Student: The target is a DUF721 domain-containing protein from a Lentimicrobiaceae bacterium.

Target sequence: MNEDGYTLAELINEFYRRHNRESSLDEMKIIESWKSVVGGFIAAHTLDLRITKGILYVKVDADSLRNELMYSKSILLRNINRTTGTNILKDIVLI

Starting nanobody, numbered sequentially: QVQLQESGGGLVQAGGSLRLSCAASGNIANIRRIGWYRQAPGKERELVASIESSGDTYYADSVKGRFTISRDNAKNTVYLQMNSLKPEDTAVYYCAAVVRYRRSNGDYSITITTYWGQGTQVTVSS

Here is the predicted structure of the unmutated complex.
Amino acid sequence: MNEDGYTLAELINEFYRRHNRESSLDEMKIIESWKSVVGGFIAAHTLDLRITKGILYVKVDADSLRNELMYSKSILLRNINRTTGTNILKDIVLI
Amino acid sequence: QVQLQESGGGLVQAGGSLRLSCAASGNIANIRRIGWYRQAPGKERELVASIESSGDTYYADSVKGRFTISRDNAKNTVYLQMNSLKPEDTAVYYCAAVVRYRRSNGDYSITITTYWGQGTQVTVSS
Repeated sequence: MNEDGYTLAELINEFYRRHNRESSLDEMKIIESWKSVVGGFIAAHTLDLRITKGILYVKVDADSLRNELMYSKSILLRNINRTTGTNILKDIVLI
Repeated sequence: QVQLQESGGGLVQAGGSLRLSCAASGNIANIRRIGWYRQAPGKERELVASIESSGDTYYADSVKGRFTISRDNAKNTVYLQMNSLKPEDTAVYYCAAVVRYRRSNGDYSITITTYWGQGTQVTVSS
């Protein structure tokens, strides 16, 4: 391998690095858009928000709100995807 | 890590006022929101008021017009001014900071999490 070329291993590593960055950017878009998707009231009641392996984990400060979001999971997932232009989420889990 | 220290609680007569302080220390640059919660005996913890880094505020209906949340950025301190206090405001008041955490290796991965203070007692006598 010389300075002007890449080995196969290097190309494979760059491919994975690029995909990891793109996934991380999509996660950022989702988390930063939370208030826009759910509105100010739900955002103010949100304690934890994280994405792990395509699952958005949400913790809110009231059981009734958690239950409302649980019943609305499919609509919420669709609205997130539409608002952010992403497709990385598999599910939403209320914790 | 973020550490929060509440102060300003105490005993006050109905109709009186108290000012709670929440001093933040540690890794405070990424705090997105600081809020006050309260918990009375036998009740669930409830959000009272919060202030975002943008300055946007939120108040529970039960305290609107009586409580004011504010921030002193120079002191990294958030205040809750509580006026026209009622016996039903009696509770332990907790400061909570919602923090945006970025992974250390330069990833764009972001987590939102909440740190809690130890609480300060507010007692309003009739």

All structures and binding effects here are computed rather than measured.

What does the binder substitution D107L do?

Tutor: The modelled interface is essentially unchanged. In CDR3, Asp107 only grazes target Ser24, and leucine merely brushes Ser24 and Asn20. Binder Ser109 also loses its hydrogen bond to target Glu27. The starting design remains the parent sequence, on which new substitutions are made.

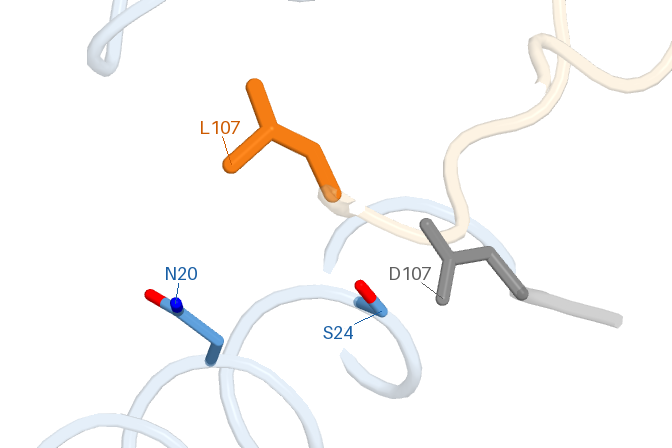
D107L near target Asn20 and Ser24, with the old binder overlaid on the new pose (old side chain gray, new orange, target residues blue). Here and below, any dashes link polar atoms that lie close in one sampled model; the text follows the consensus of the predictions, so the two can differ.

Student: What about E52D+Y58F?

Tutor: The modelled interface improves, and both CDR2 substitutions enter the parent sequence. The shorter Asp52 keeps the salt bridge to target Lys35. Tyr58 lay against target Ala44 and hydrogen-bonded to His45, whereas Phe58 nestles against Phe41, Ala44 and His45. Framework Tyr37 also gains contact with target Leu47. Broader packing may help, but neither substitution can be credited alone.

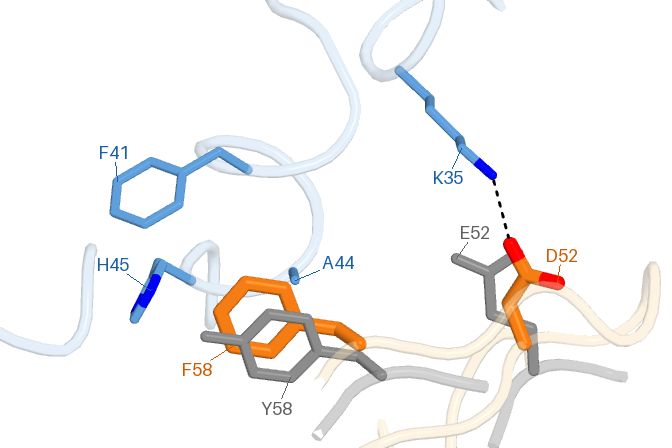
E52D+Y58F with target Lys35, Phe41, Ala44 and His45.

Student: And R100G+S109V?

Tutor: The modelled interface deteriorates sharply. These CDR3 substitutions remove Arg100's salt bridge to target Glu32 and Ser109's hydrogen bond to target Glu27. Glycine may also loosen the loop, but no reliable binding arrangement emerges to show the cause.

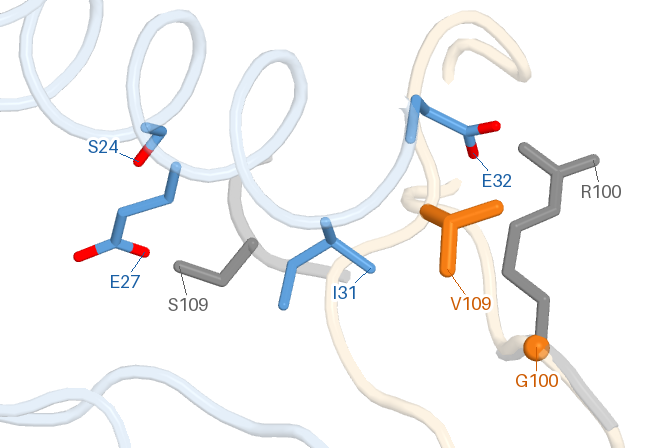
R100G+S109V overlaid on the earlier pose, with target Ser24, Glu27, Ile31 and Glu32.

Student: How does R32K fare?

Tutor: The modelled interface holds level, so the parent sequence stays. In CDR1, Arg32 forms a salt bridge with target Glu32, which lysine hardly reaches. That bridge seems to contribute little.

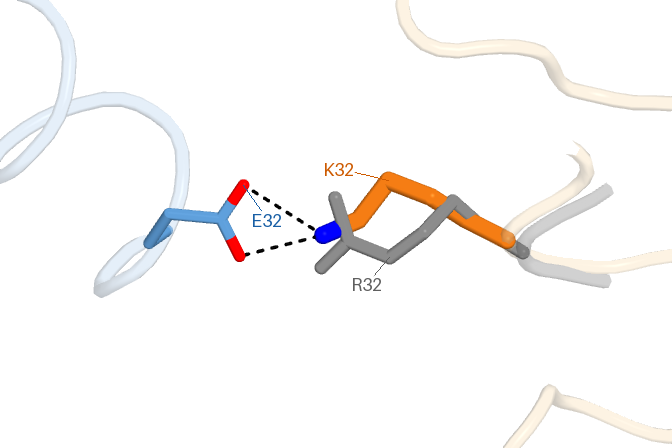
R32K beside target Glu32.

Student: What happens with I112L?

Tutor: The modelled interface improves greatly, and Leu112 joins the parent sequence. Like isoleucine, this CDR3 leucine rests against target Ile31 and Leu49 and shares a backbone hydrogen bond with Leu49. Binder Thr113 loses its hydrogen bond to target Asp48. These contacts don't explain the gain; perhaps branching farther from the backbone fits the hydrophobic patch better.

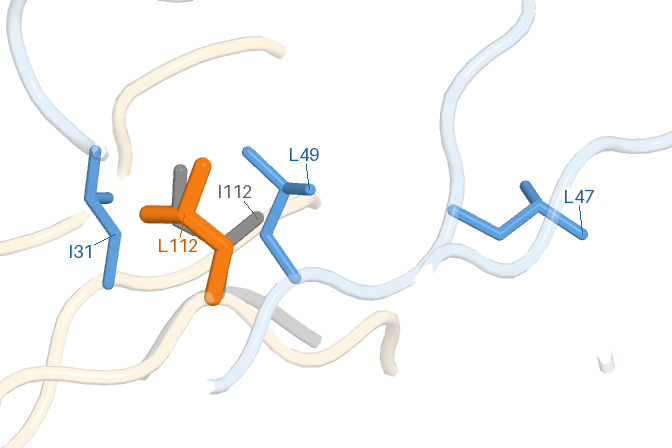
I112L with target Ile31, Leu47 and Leu49.

Student: And R33H+I110A?

Tutor: This round brings a large deterioration in the modelled interface. In CDR1, His33 still touches target Ala44 but lacks arginine's hydrogen bonds to the backbone of Ala43 and Thr46. In CDR3, Ala110 still meets target Met28 and Ile31, with less bulk to bury. Binder Phe58 also loses contact with target His45. Either substitution could be responsible.

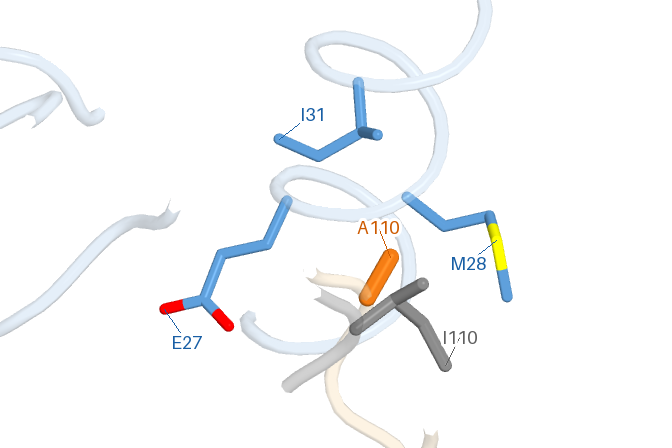
I110A with target Glu27, Met28 and Ile31.

Student: What does D52S+L112F give?

Tutor: The modelled interface deteriorates badly, leaving the binder's placement uncertain. Serine lacks the charge that paired Asp52 with target Lys35, and phenylalanine may crowd target Ile31 and Leu49 where leucine fitted. The two effects can't be separated.

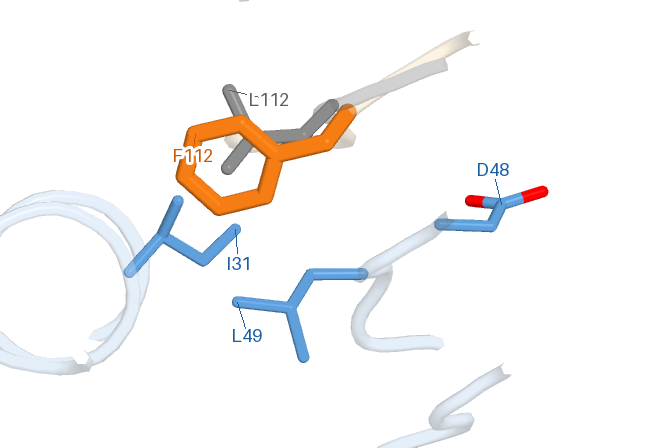
L112F overlaid on the earlier pose, with target Ile31, Asp48 and Leu49.

Student: What about F58K?

Tutor: The modelled interface deteriorates severely, with no dependable pose. Phe58 offers a flat ring to target Phe41, Ala44 and His45, and a flexible, charged lysine is probably a poor replacement on that surface.

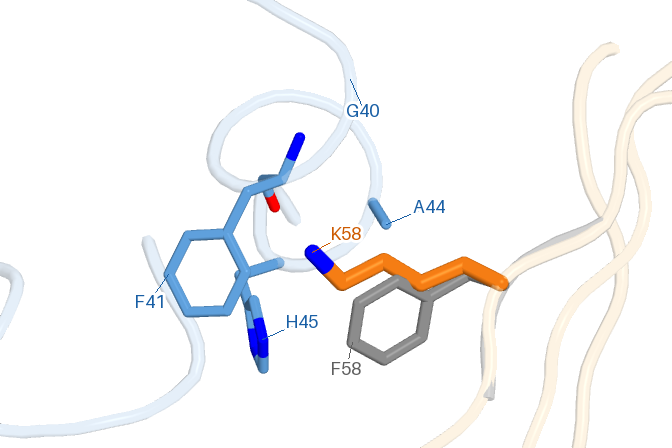
F58K overlaid on the earlier pose, with target Gly40, Phe41, Ala44 and His45.

Student: And R33V?

Tutor: There is a steep deterioration in the modelled interface, and the binder can't be placed with confidence. Valine's short side chain cannot donate the hydrogen bonds that Arg33 makes to the target backbone at Ala43 and Thr46. As the only substitution, it suggests that this arginine is an anchor.

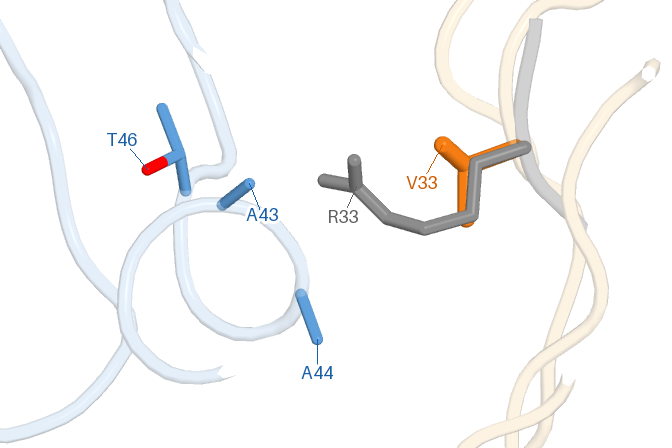
R33V overlaid on the earlier pose, with target Ala43, Ala44 and Thr46.

Student: How does R100K+L112G turn out?

Tutor: The modelled interface deteriorates greatly, and its geometry is uncertain. Lysine retains the charge Arg100 presented to target Glu32, while glycine removes the whole side chain lying against target Ile31 and Leu49. That makes L112G the likelier cause, though it isn't isolated.

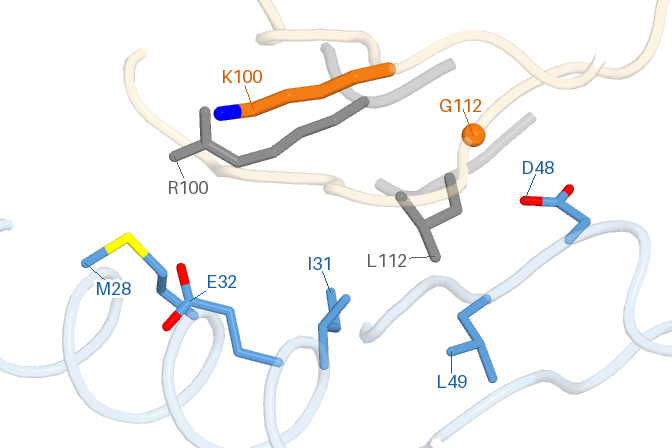
R100K+L112G with target Met28, Ile31, Glu32, Asp48 and Leu49.

Student: What about D52Y+L112H?

Tutor: With these, the modelled interface deteriorates heavily. Tyr52 leans on target Lys35 without aspartate's salt bridge. His112 keeps the contact with target Ile31 and the backbone bond, and adds a hydrogen bond to Glu32, but stops packing against Leu49. Binder Phe58 loses target His45, and binder Thr114 loses its backbone pairing with target Leu47. The new polar contact apparently cannot compensate.

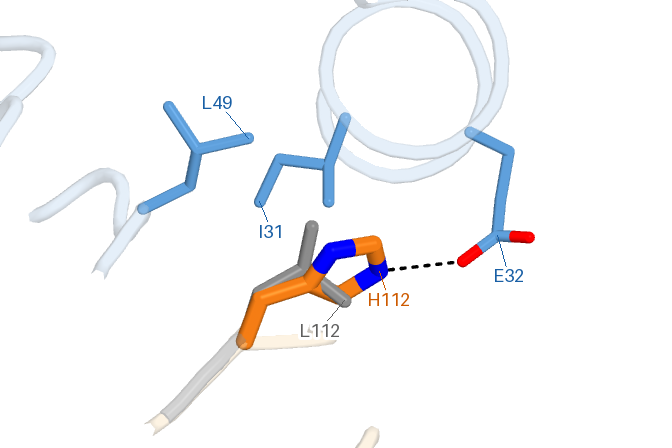
L112H with target Ile31, Glu32 and Leu49.

Student: And L112Y alone?

Tutor: The modelled interface again deteriorates sharply. Tyrosine keeps leucine's contacts and adds a hydrogen bond to target Glu32, although binder Phe58 no longer rests on target His45. The contacts hardly explain so large a drop; the bigger ring may shift how the binder sits.

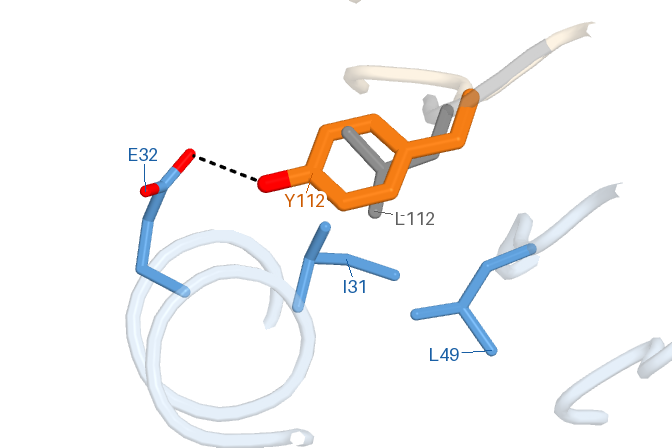
L112Y with target Ile31, Glu32 and Leu49.

Student: What does R33M+T114L do?

Tutor: The modelled interface deteriorates severely, and no trustworthy pose results. Methionine is long but cannot replace arginine's hydrogen bonds to target Ala43 and Thr46. In CDR3, leucine lacks the hydroxyl with which Thr114 bonds to the backbone of target Leu47. Both losses may matter.

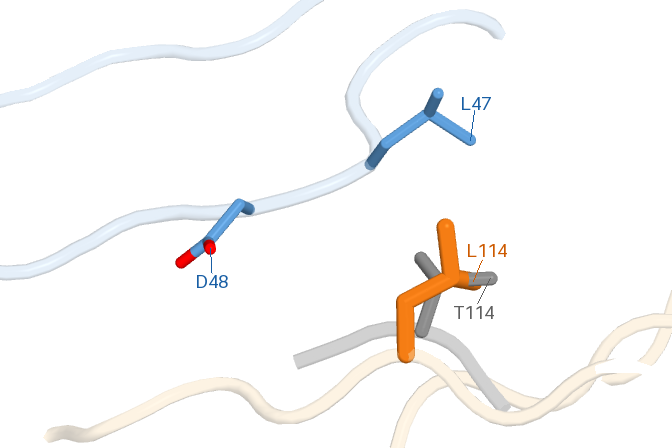
T114L overlaid on the earlier pose, with target Leu47 and Asp48.

Student: And R33L+S109D?

Tutor: A large deterioration of the modelled interface follows, with the pose unresolved. Leucine gives up Arg33's hydrogen bonds to the target backbone. Ser109 only skims target Ser24, Glu27 and Ile51, but aspartate there might repel Glu27. Judging from R33V, losing arginine could be enough.

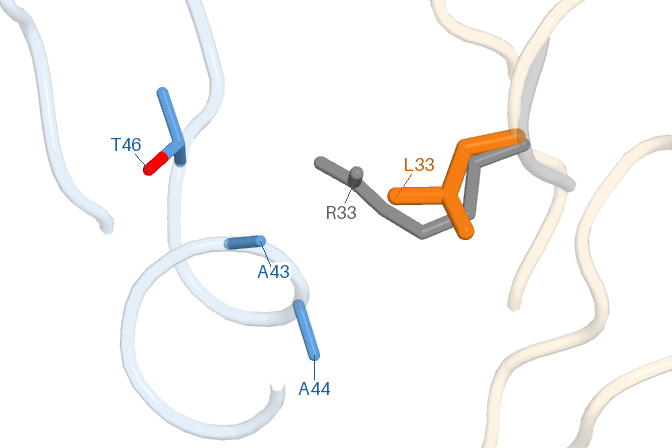
R33L overlaid on the earlier pose, with target Ala43, Ala44 and Thr46.

Student: How about T114F?

Tutor: The modelled interface deteriorates greatly, with no convincing placement. Thr114 sits against target Leu47 and hydrogen-bonds to it through both backbone and hydroxyl. Phenylalanine lacks the hydroxyl and is probably too bulky for this close approach to the target's strand.

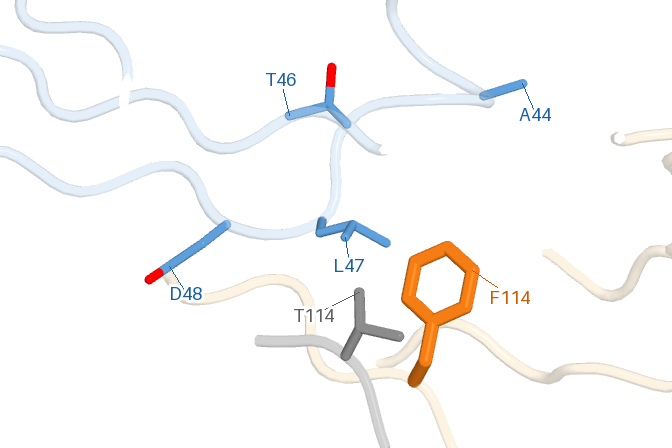
T114F with target Ala44, Thr46, Leu47 and Asp48.

Student: What happens with S54D+R100L?

Tutor: The modelled interface improves, and both pass into the parent sequence. In CDR2, Ser54 had no lasting target contact, but Asp54 joins Asp52 and Asp56 in forming salt bridges with target Lys35. Leu100 gives up the bridge to target Glu32 and only brushes it and Ile31. The added acid plausibly drives the gain, though this round doesn't isolate it.

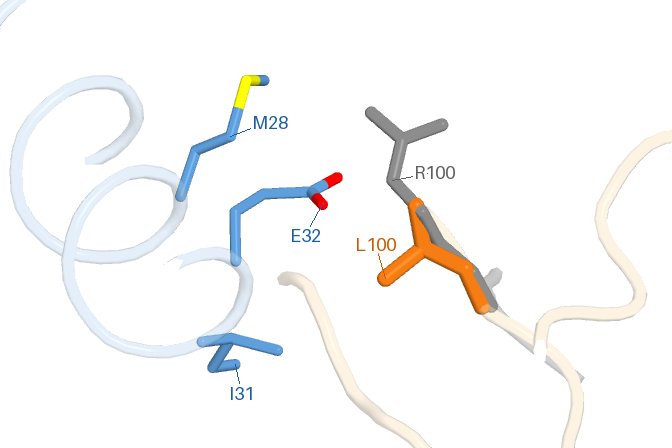
R100L with target Met28, Ile31 and Glu32.

Student: And I110V?

Tutor: The modelled interface stays about the same, and Ile110 is retained. Valine covers the same target residues, Met28 and Ile31, so a slightly smaller hydrophobic side chain seems sufficient.

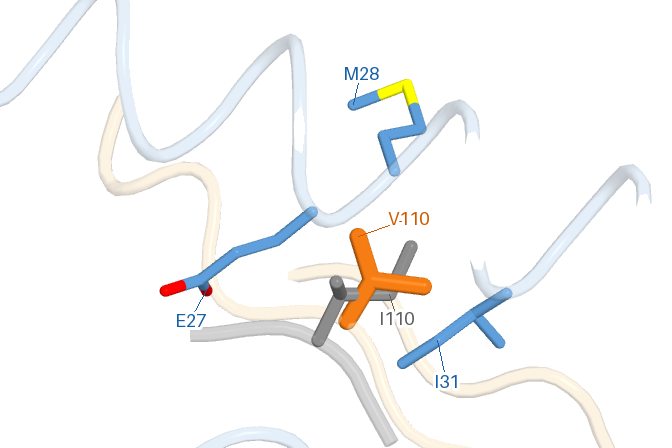
I110V with target Glu27, Met28 and Ile31.

Student: What about F58Y+N105G?

Tutor: There is little change in the modelled interface, and neither is kept. Tyr58 preserves the packing against target Phe41, Ala44 and His45 and adds a hydrogen bond to His45, suggesting that either ring serves. CDR3 position 105 has no stable target contact before or after, while binder Tyr108 loses its backbone hydrogen bond to target Ser24.

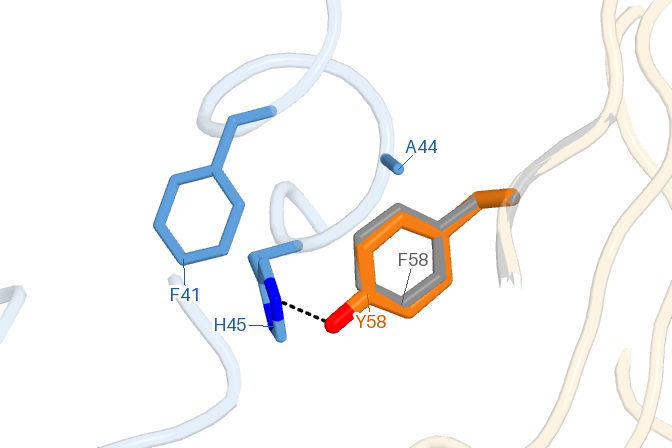
F58Y with target Phe41, Ala44 and His45.

Student: And R102Y+T113R?

Tutor: The modelled interface holds steady, so the parent sequence stands. Arg102 grazes target Met28, whereas tyrosine finds no consistent partner. Position 113 only skims target Leu47 and Asp48 with either side chain. Both CDR3 positions appear peripheral.

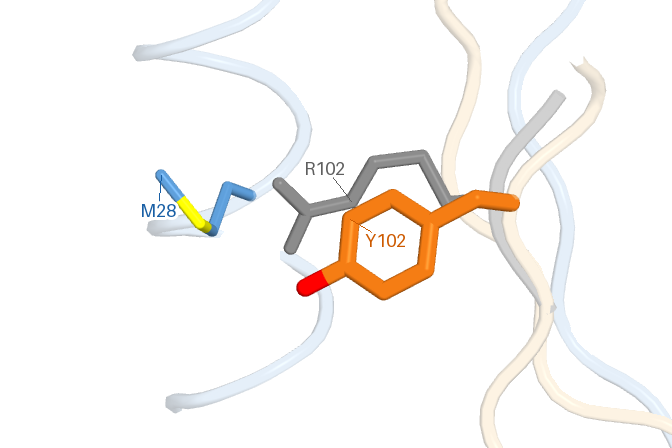
R102Y near target Met28.

Student: Which design is best overall?

Tutor: It carries E52D+S54D+Y58F+R100L+I112L. Its modelled interface is greatly improved over the start and is predicted with confidence.

Its sequence: QVQLQESGGGLVQAGGSLRLSCAASGNIANIRRIGWYRQAPGKERELVASIDSDGDTFYADSVKGRFTISRDNAKNTVYLQMNSLKPEDTAVYYCAAVVLYRRSNGDYSITLTTYWGQGTQVTVSS

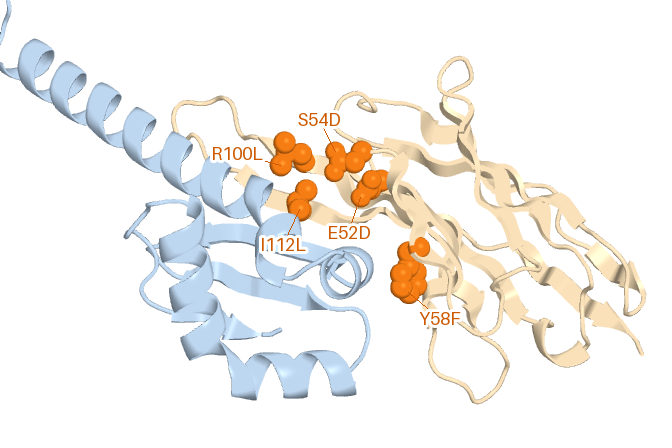
The final complex, with the target pale blue, the binder pale orange and side chains that differ from the start as orange spheres.

Student: What does this target want from a binder?

Tutor: The predictions favor a CDR3 that pairs with the target's strand, with Leu112 against target Ile31 and Leu49 and the small, hydroxyl-bearing Thr114 at target Leu47. They also favor Arg33 reaching the target backbone at Ala43 and Thr46, an aromatic ring at binder position 58 against target Phe41, Ala44 and His45, and acids at binder positions 52, 54 and 56 around target Lys35. Isoleucine or valine at binder position 110 suits target Met28 and Ile31.

In the binder, they disfavor replacing Arg33 or putting lysine at 58, bulk at 114, or a ring or glycine at 112, though some of that evidence comes from paired substitutions. An extra hydrogen bond is not expected to rescue a side chain that fits poorly.